User: A phenylalanine sits among the leucines on the helical face of this site in a Streptococcus Sensory box family protein. How do mutations in a 63-residue minibinder fare against it?
The target sequence is MKNERIQILKEILLKLHLGASPESVQEDFNNHLPMEITFVNKDNLFQYYNDFAPTEEMIFKRTPSQVGRQVELCHPPKVLEKVKSVIEQLRSGQKEEVTMWFKSERLNKFVHVTYKAVHDQNNEFQGVLEYVQDIQPYRDITSDFKRDID
The starting binder is NKKKEKLKKKVKKKNLVFFALLKNFYGVDVDDVDVSDIEASSDEEFETKLMKKTLEKVLKKLS

Here is the predicted structure of the unmutated complex.
Amino acid sequence: MKNERIQILKEILLKLHLGASPESVQEDFNNHLPMEITFVNKDNLFQYYNDFAPTEEMIFKRTPSQVGRQVELCHPPKVLEKVKSVIEQLRSGQKEEVTMWFKSERLNKFVHVTYKAVHDQNNEFQGVLEYVQDIQPYRDITSDFKRDID
Amino acid sequence: NKKKEKLKKKVKKKNLVFFALLKNFYGVDVDDVDVSDIEASSDEEFETKLMKKTLEKVLKKLS
Repeated sequence: MKNERIQILKEILLKLHLGASPESVQEDFNNHLPMEITFVNKDNLFQYYNDFAPTEEMIFKRTPSQVGRQVELCHPPKVLEKVKSVIEQLRSGQKEEVTMWFKSERLNKFVHVTYKAVHDQNNEFQGVLEYVQDIQPYRDITSDFKRDID
Repeated sequence: NKKKEKLKKKVKKKNLVFFALLKNFYGVDVDDVDVSDIEASSDEEFETKLMKKTLEKVLKKLS
């Protein structure tokens, strides 16, 4: 909700005011986003993921041992060519964003994935931001309204 | 101001994912944040003030 996001930002700003480190504040912000975030840098290294959920609850399981590894080593062989193709489309500027989705029978979730190119102030490619959501709750909405927030 | 802009670039590079998320989800670009009034005695103090100023801009946009 918009009010929840405002309250989270105010709490984060208070922590900065009280001397919290930049690193801890970033983690708080990133972990409050309702999605799994990853970043692959311009050298194709898996550089970052957020602690959105415990590893066993993640849609795409991430571990600290993956940080700094080549992205090829962090994906099953059967999807590797698709992941490489997406990265090259974004690196080349052919696309700025790629979306894909699938129903995961194993997880009983409808998985939506966005890959987005990230550039620096000189418009030079820096890497790929990935975010992953289970969108099944949105697909389950059947009424035009829900405004009874009790 | 050249020194402050160079330090802003350093902070953006160090915290690339954080600033990319702010731009992507809130439409606030740290490159557009005015740093001329930031006074800091260390790189970390500058980083903190820049983050604070950027998040305050996000908060203003949401309110």

Advisor: Each trial is compared with the parent sequence, meaning the best design so far. All structures and outcomes come from computation, not experiment.

User: The first trial combines K52I and S63Q. Binder K52, in helix 3, touches target L13, while the terminal S63 has no steady partner. What happens?

Advisor: The modelled interface improves, and both mutations are kept. I52 reaches target L13, L16 and H17, while Q63 grazes target I6 and K10. A nonpolar side chain plausibly suits those leucines better than lysine, though neither mutation is tested alone.

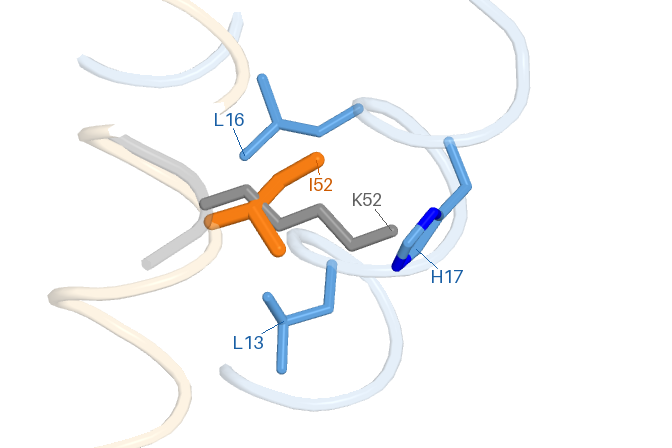
K52I beside target L13, L16 and H17, with the old side chain gray, the new one orange and target residues blue. The close-ups each come from a single predicted structure, whose polar contacts are dashed; the discussion ignores those that don't recur across predictions.

User: Binder N15, in the loop before helix 2, rests against target Q26 and hydrogen-bonds to it. What does N15S do?

Advisor: It is predicted to boost binding and joins the parent sequence. Serine keeps the bond, binder E47 gains one to target Q26, and binder M51 reaches target L16. The smaller residue may let helix 3 settle closer.

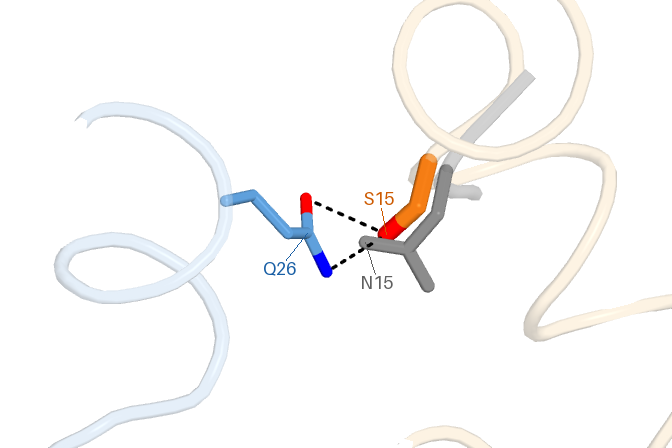
N15S beside target Q26.

User: What about K6E with N24I? Binder K6 has no steady contact, and N24, in helix 2, hydrogen-bonds to target K116.

Advisor: The score is about level, so the parent sequence stays. E6 finds no partner, and I24 lies against target K116 and Y131. Nonpolar contact may offset the lost bond.

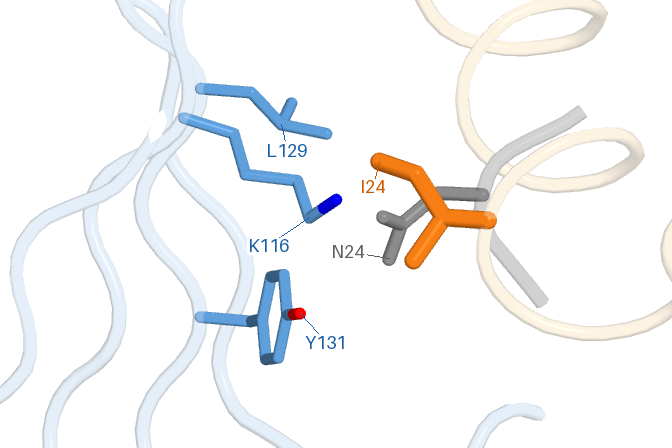
N24I with target K116, L129 and Y131.

User: Next are F18R, N24D, Y26M and I52L. Binder F18 touches target Q26 and F29, and binder Y26 touches target R5 and F29. N24 bonds to target K116, and I52 covers its leucine patch.

Advisor: This variant is far less likely to bind, by the model, and is dropped. It has no reliable placement to inspect. Removing both rings from target F29 is a plausible cause, but the mutations cannot be separated.

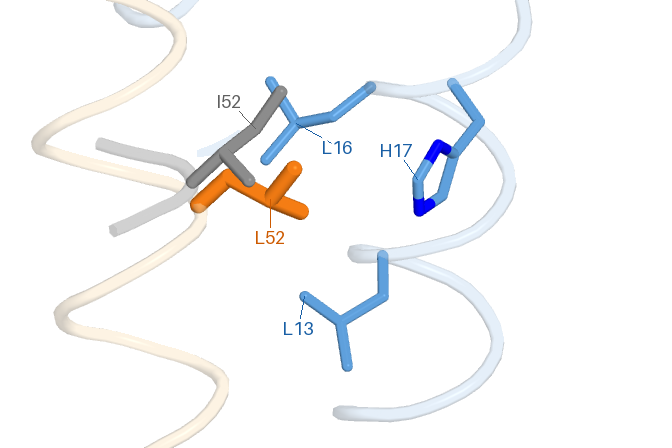
I52L with target L13, L16 and H17.

User: And L16S, K23F, M51F and Q63S? Binder L16 meets target F39, V118 and Q126, and M51 meets target L16, P22, V25 and Q26. K23 has no steady partner, and Q63 only grazes the target.

Advisor: The modelled interface deteriorates sharply, so none is kept. S16 trades its packing for a hydrogen bond to target Q47, F51 loses target L16, and F23 and S63 make no steady contact. Lost nonpolar coverage probably contributes.

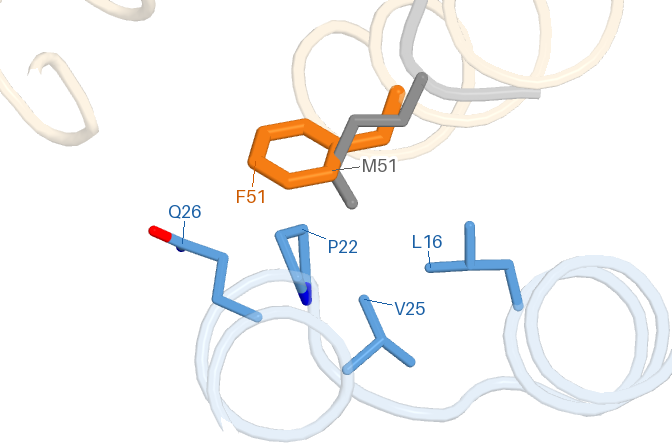
M51F with target L16, P22, V25 and Q26.

User: How about K9Q, K13E, L16I and E39D? Binder K9 touches target Q121, and binder L16 lies on target F39, V118 and Q126. K13 and E39 lack steady contacts.

Advisor: Together they are expected to enhance affinity, and all are carried forward. Q9 and I16 keep the same partners, E13 and D39 have none, and binder L21 gains target F29. These small shifts do not single out a cause.

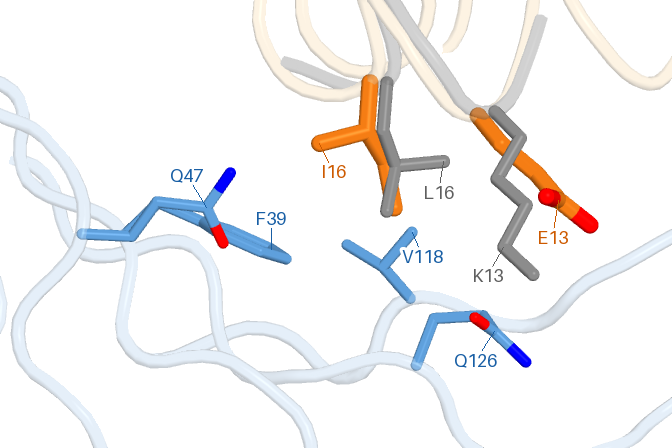
L16I and K13E, with target F39, Q47, V118 and Q126.

User: Binder V17 sits against target F39 and Y48, and binder E56 against target L13. What follows from V17T with E56D?

Advisor: Predicted binding diminishes greatly, and the pair is discarded. The model cannot place this binder with confidence. Threonine's hydroxyl may be unwelcome beside the aromatic rings, although E56D could also be responsible.

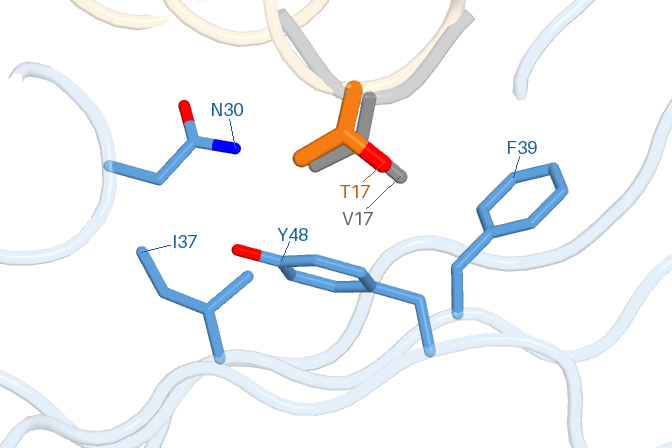
V17T, laid onto the earlier design's pose, with target N30, I37, F39 and Y48.

User: Consider S15Y with L55F. Binder S15 bonds to target Q26, and L55, in helix 3, touches target L13.

Advisor: The variant is about as likely to bind, by the model, and is not adopted. Y15 touches target P22 and Q26 and bonds to target E23, while F55 spreads over target L9, I12, L16, V25 and F29. Binder E44 and E47 now approach the like-charged target E23, perhaps cancelling any gain.

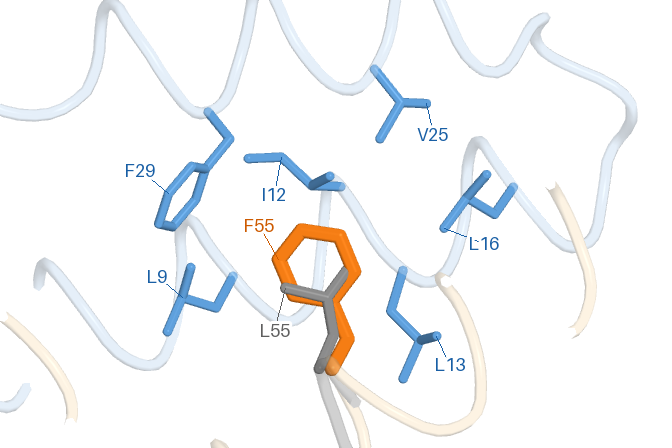
L55F with target L9, I12, L13, L16, V25 and F29.

User: What does N24I do alone, replacing the asparagine bonded to target K116?

Advisor: Expected affinity is essentially unchanged, and N24 stays. Isoleucine again touches target K116 and Y131, suggesting that the hydrogen bond is replaceable.

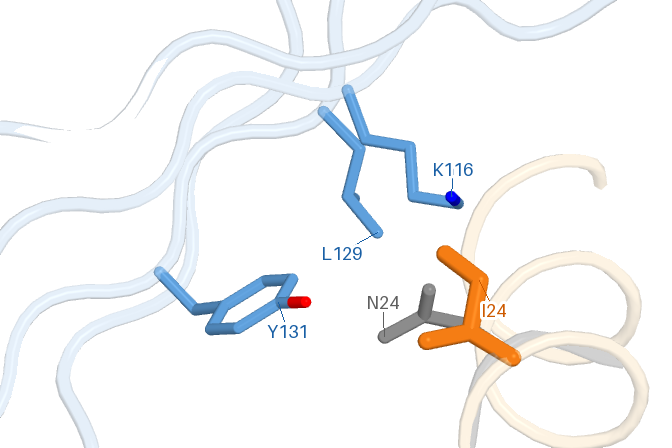
N24I beside target K116, L129 and Y131.

User: Binder V58, late in helix 3, touches target L9. How does V58T fare?

Advisor: The modelled interface holds steady, and V58 remains. The similarly shaped threonine still meets target L9, so this spot seems to tolerate a hydroxyl.

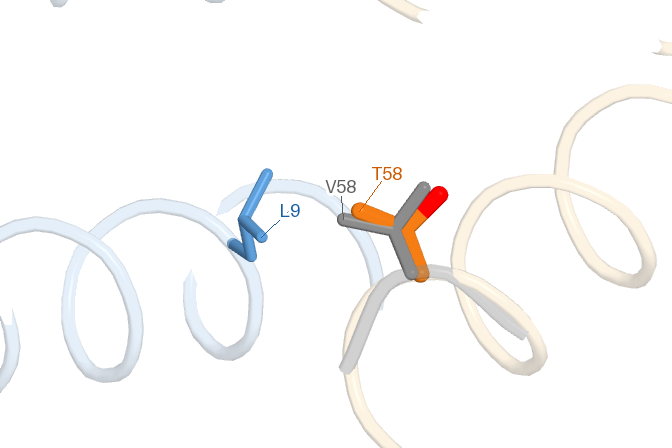
V58T beside target L9.

User: Now take V17I, F25S, D31E and E47D. Binder V17 touches target F39 and Y48. F25 contacts target M35 and Y131, with a backbone bond to target R5. D31 brushes target Q121, and E47 touches target P22 and bonds to target Q26.

Advisor: The result is far inferior by the score and is set aside. I17 keeps its partners and E31 touches target Q121, but S25 loses all steady contact and D47 loses the bond. Removing the ring at binder position 25 may be the main cost, though it is not isolated.

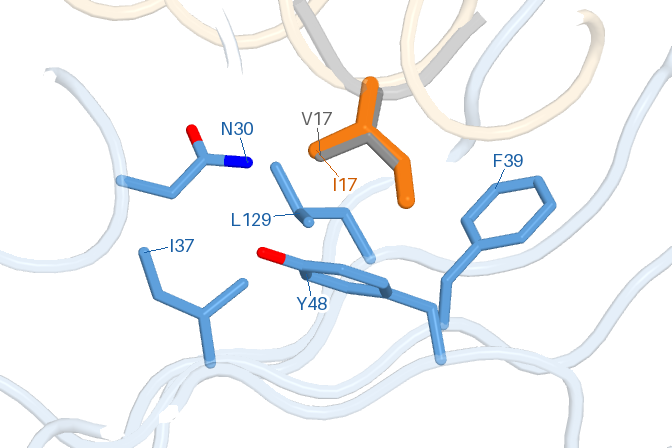
V17I with target N30, I37, F39, Y48 and L129.

User: What about F25Y alone, at that same binder position against target M35, Y131 and R5?

Advisor: It is expected to reduce affinity, so F25 stays. Tyrosine keeps target M35 and Y131 but loses the backbone bond to R5. Binder L21 and N24 also lose contacts, suggesting that the added hydroxyl displaces helix 2.

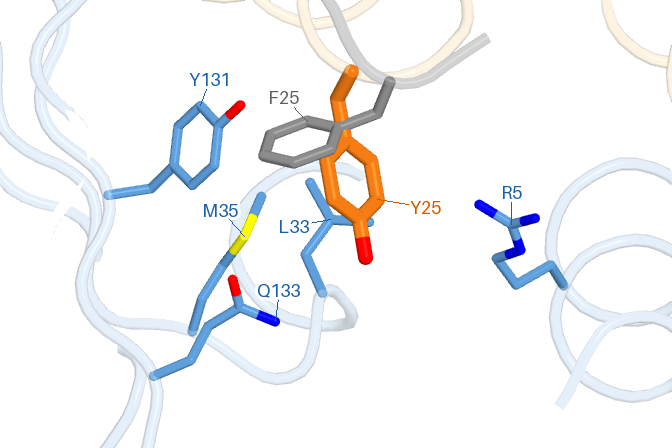
F25Y with target R5, L33, M35, Y131 and Q133.

User: Binder L22 touches target F29, and I52 covers target L13, L16 and H17. What do L22W and I52K do?

Advisor: They are predicted to diminish binding severely and are not kept. Both retain their partners, and K52 even bonds to target H17. However, binder L62 loses its backbone bond to target K2, and binder E44 and E47 approach target E23. Tryptophan's bulk or lysine's charge may shift the fit.

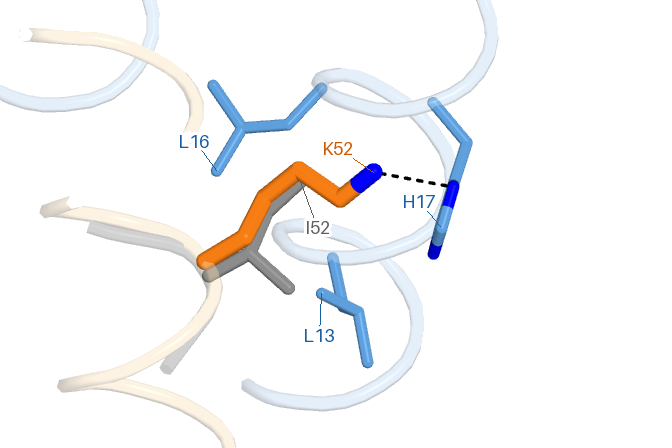
I52K with target L13, L16 and H17.

User: And E47V with L55I? Binder E47 touches target P22 and bonds to target Q26, while L55 touches target L13.

Advisor: The score barely moves, leaving the parent sequence in place. V47 keeps target P22 without the bond, and I55 adds target L9. That bond appears dispensable, at least in this combination.

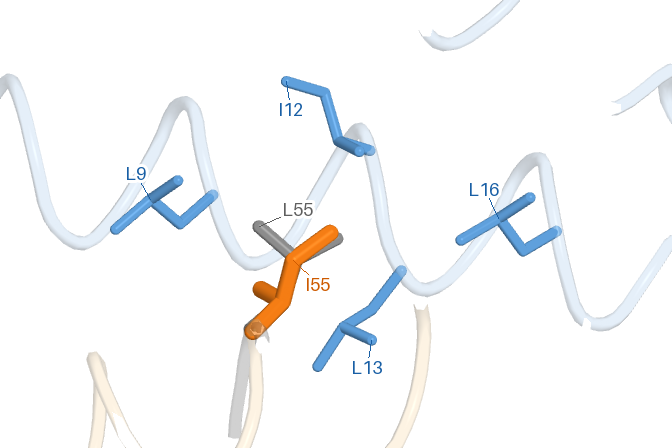
L55I with target L9, I12, L13 and L16.

User: Binder L21 nestles among target F29, N30, L33, I37 and L129, and L22 also meets target F29. How do L21Q and L22I fare?

Advisor: The modelled interface deteriorates, and both leucines stay. I22 keeps target F29. Q21 keeps it too and bonds to target Y131, but leaves its other partners. A polar amide probably suits this largely nonpolar pocket poorly, though L22I may contribute.

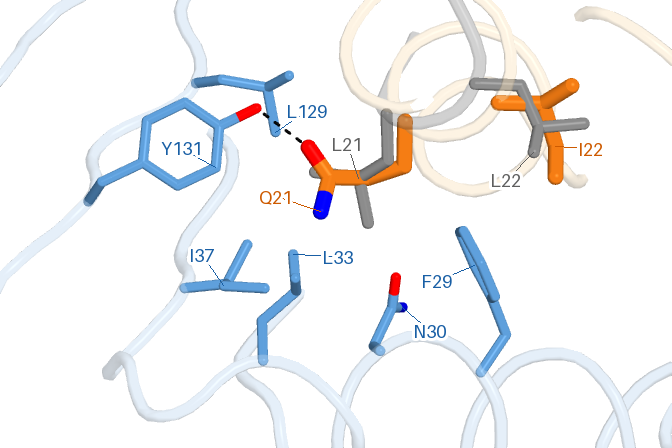
L21Q and L22I with target F29, N30, L33, I37, L129 and Y131.

User: What about L55F with Q63D? Binder L55 touches target L13, and Q63 grazes target I6 and K10.

Advisor: Predicted binding is much the same, so neither is adopted. D63 has no steady partner. F55 again covers a broad patch, but binder L21 loses target F29 and binder T48 loses target L16, so the ring may merely redistribute contact.

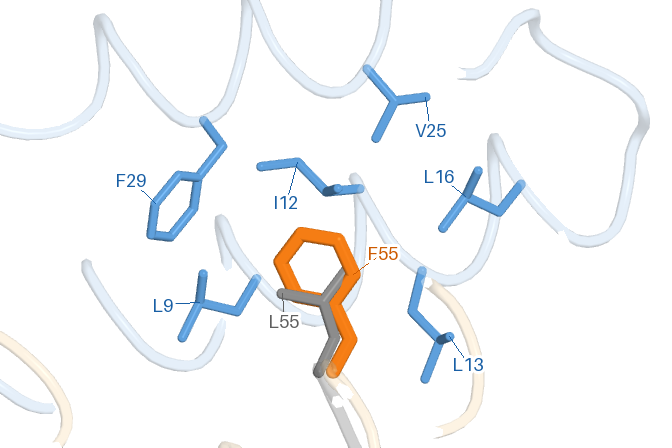
L55F against target L9, I12, L13, L16, V25 and F29.

User: Which design is best overall?

Advisor: It carries K9Q, K13E, N15S, L16I, E39D, K52I and S63Q. It is far superior to the start by the score, with a confidently predicted interface.
Its sequence is NKKKEKLKQKVKEKSIVFFALLKNFYGVDVDDVDVSDIDASSDEEFETKLMIKTLEKVLKKLQ

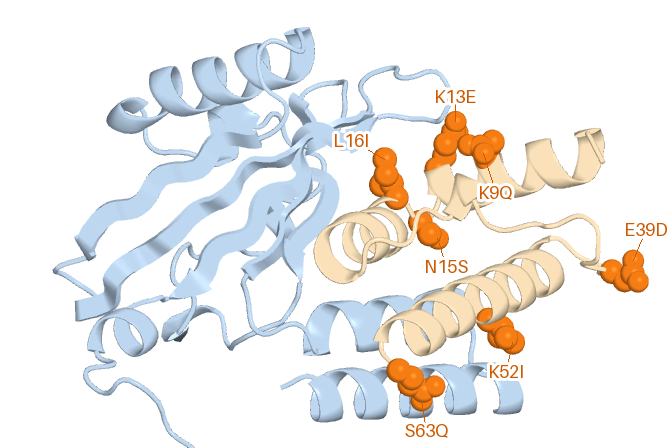
The final complex, with the target pale blue, the binder pale orange and side chains that differ from the start as orange spheres.

User: What does this target want from a binder?

Advisor: The predictions favor two largely nonpolar contact helices. In binder helix 2, aliphatic residues at 16 and 17 cover target F39, leucine at 21 fills the pocket by target L33, I37 and L129, and phenylalanine at 25 meets target M35 and Y131. Binder F18, L22 and Y26 surround target F29. In helix 3, M51 and I52 cover the patch around target L16, while a small serine at binder position 15 bonds to target Q26. Binder positions 24, 47, 55 and 58 appear more tolerant.

The predictions disfavor tyrosine at binder position 25. With less certainty, since these mutations come in groups, they also argue against polar side chains at binder positions 16, 17, 21 and 25, lysine at 52, extra bulk at 22, and removing the rings beside target F29.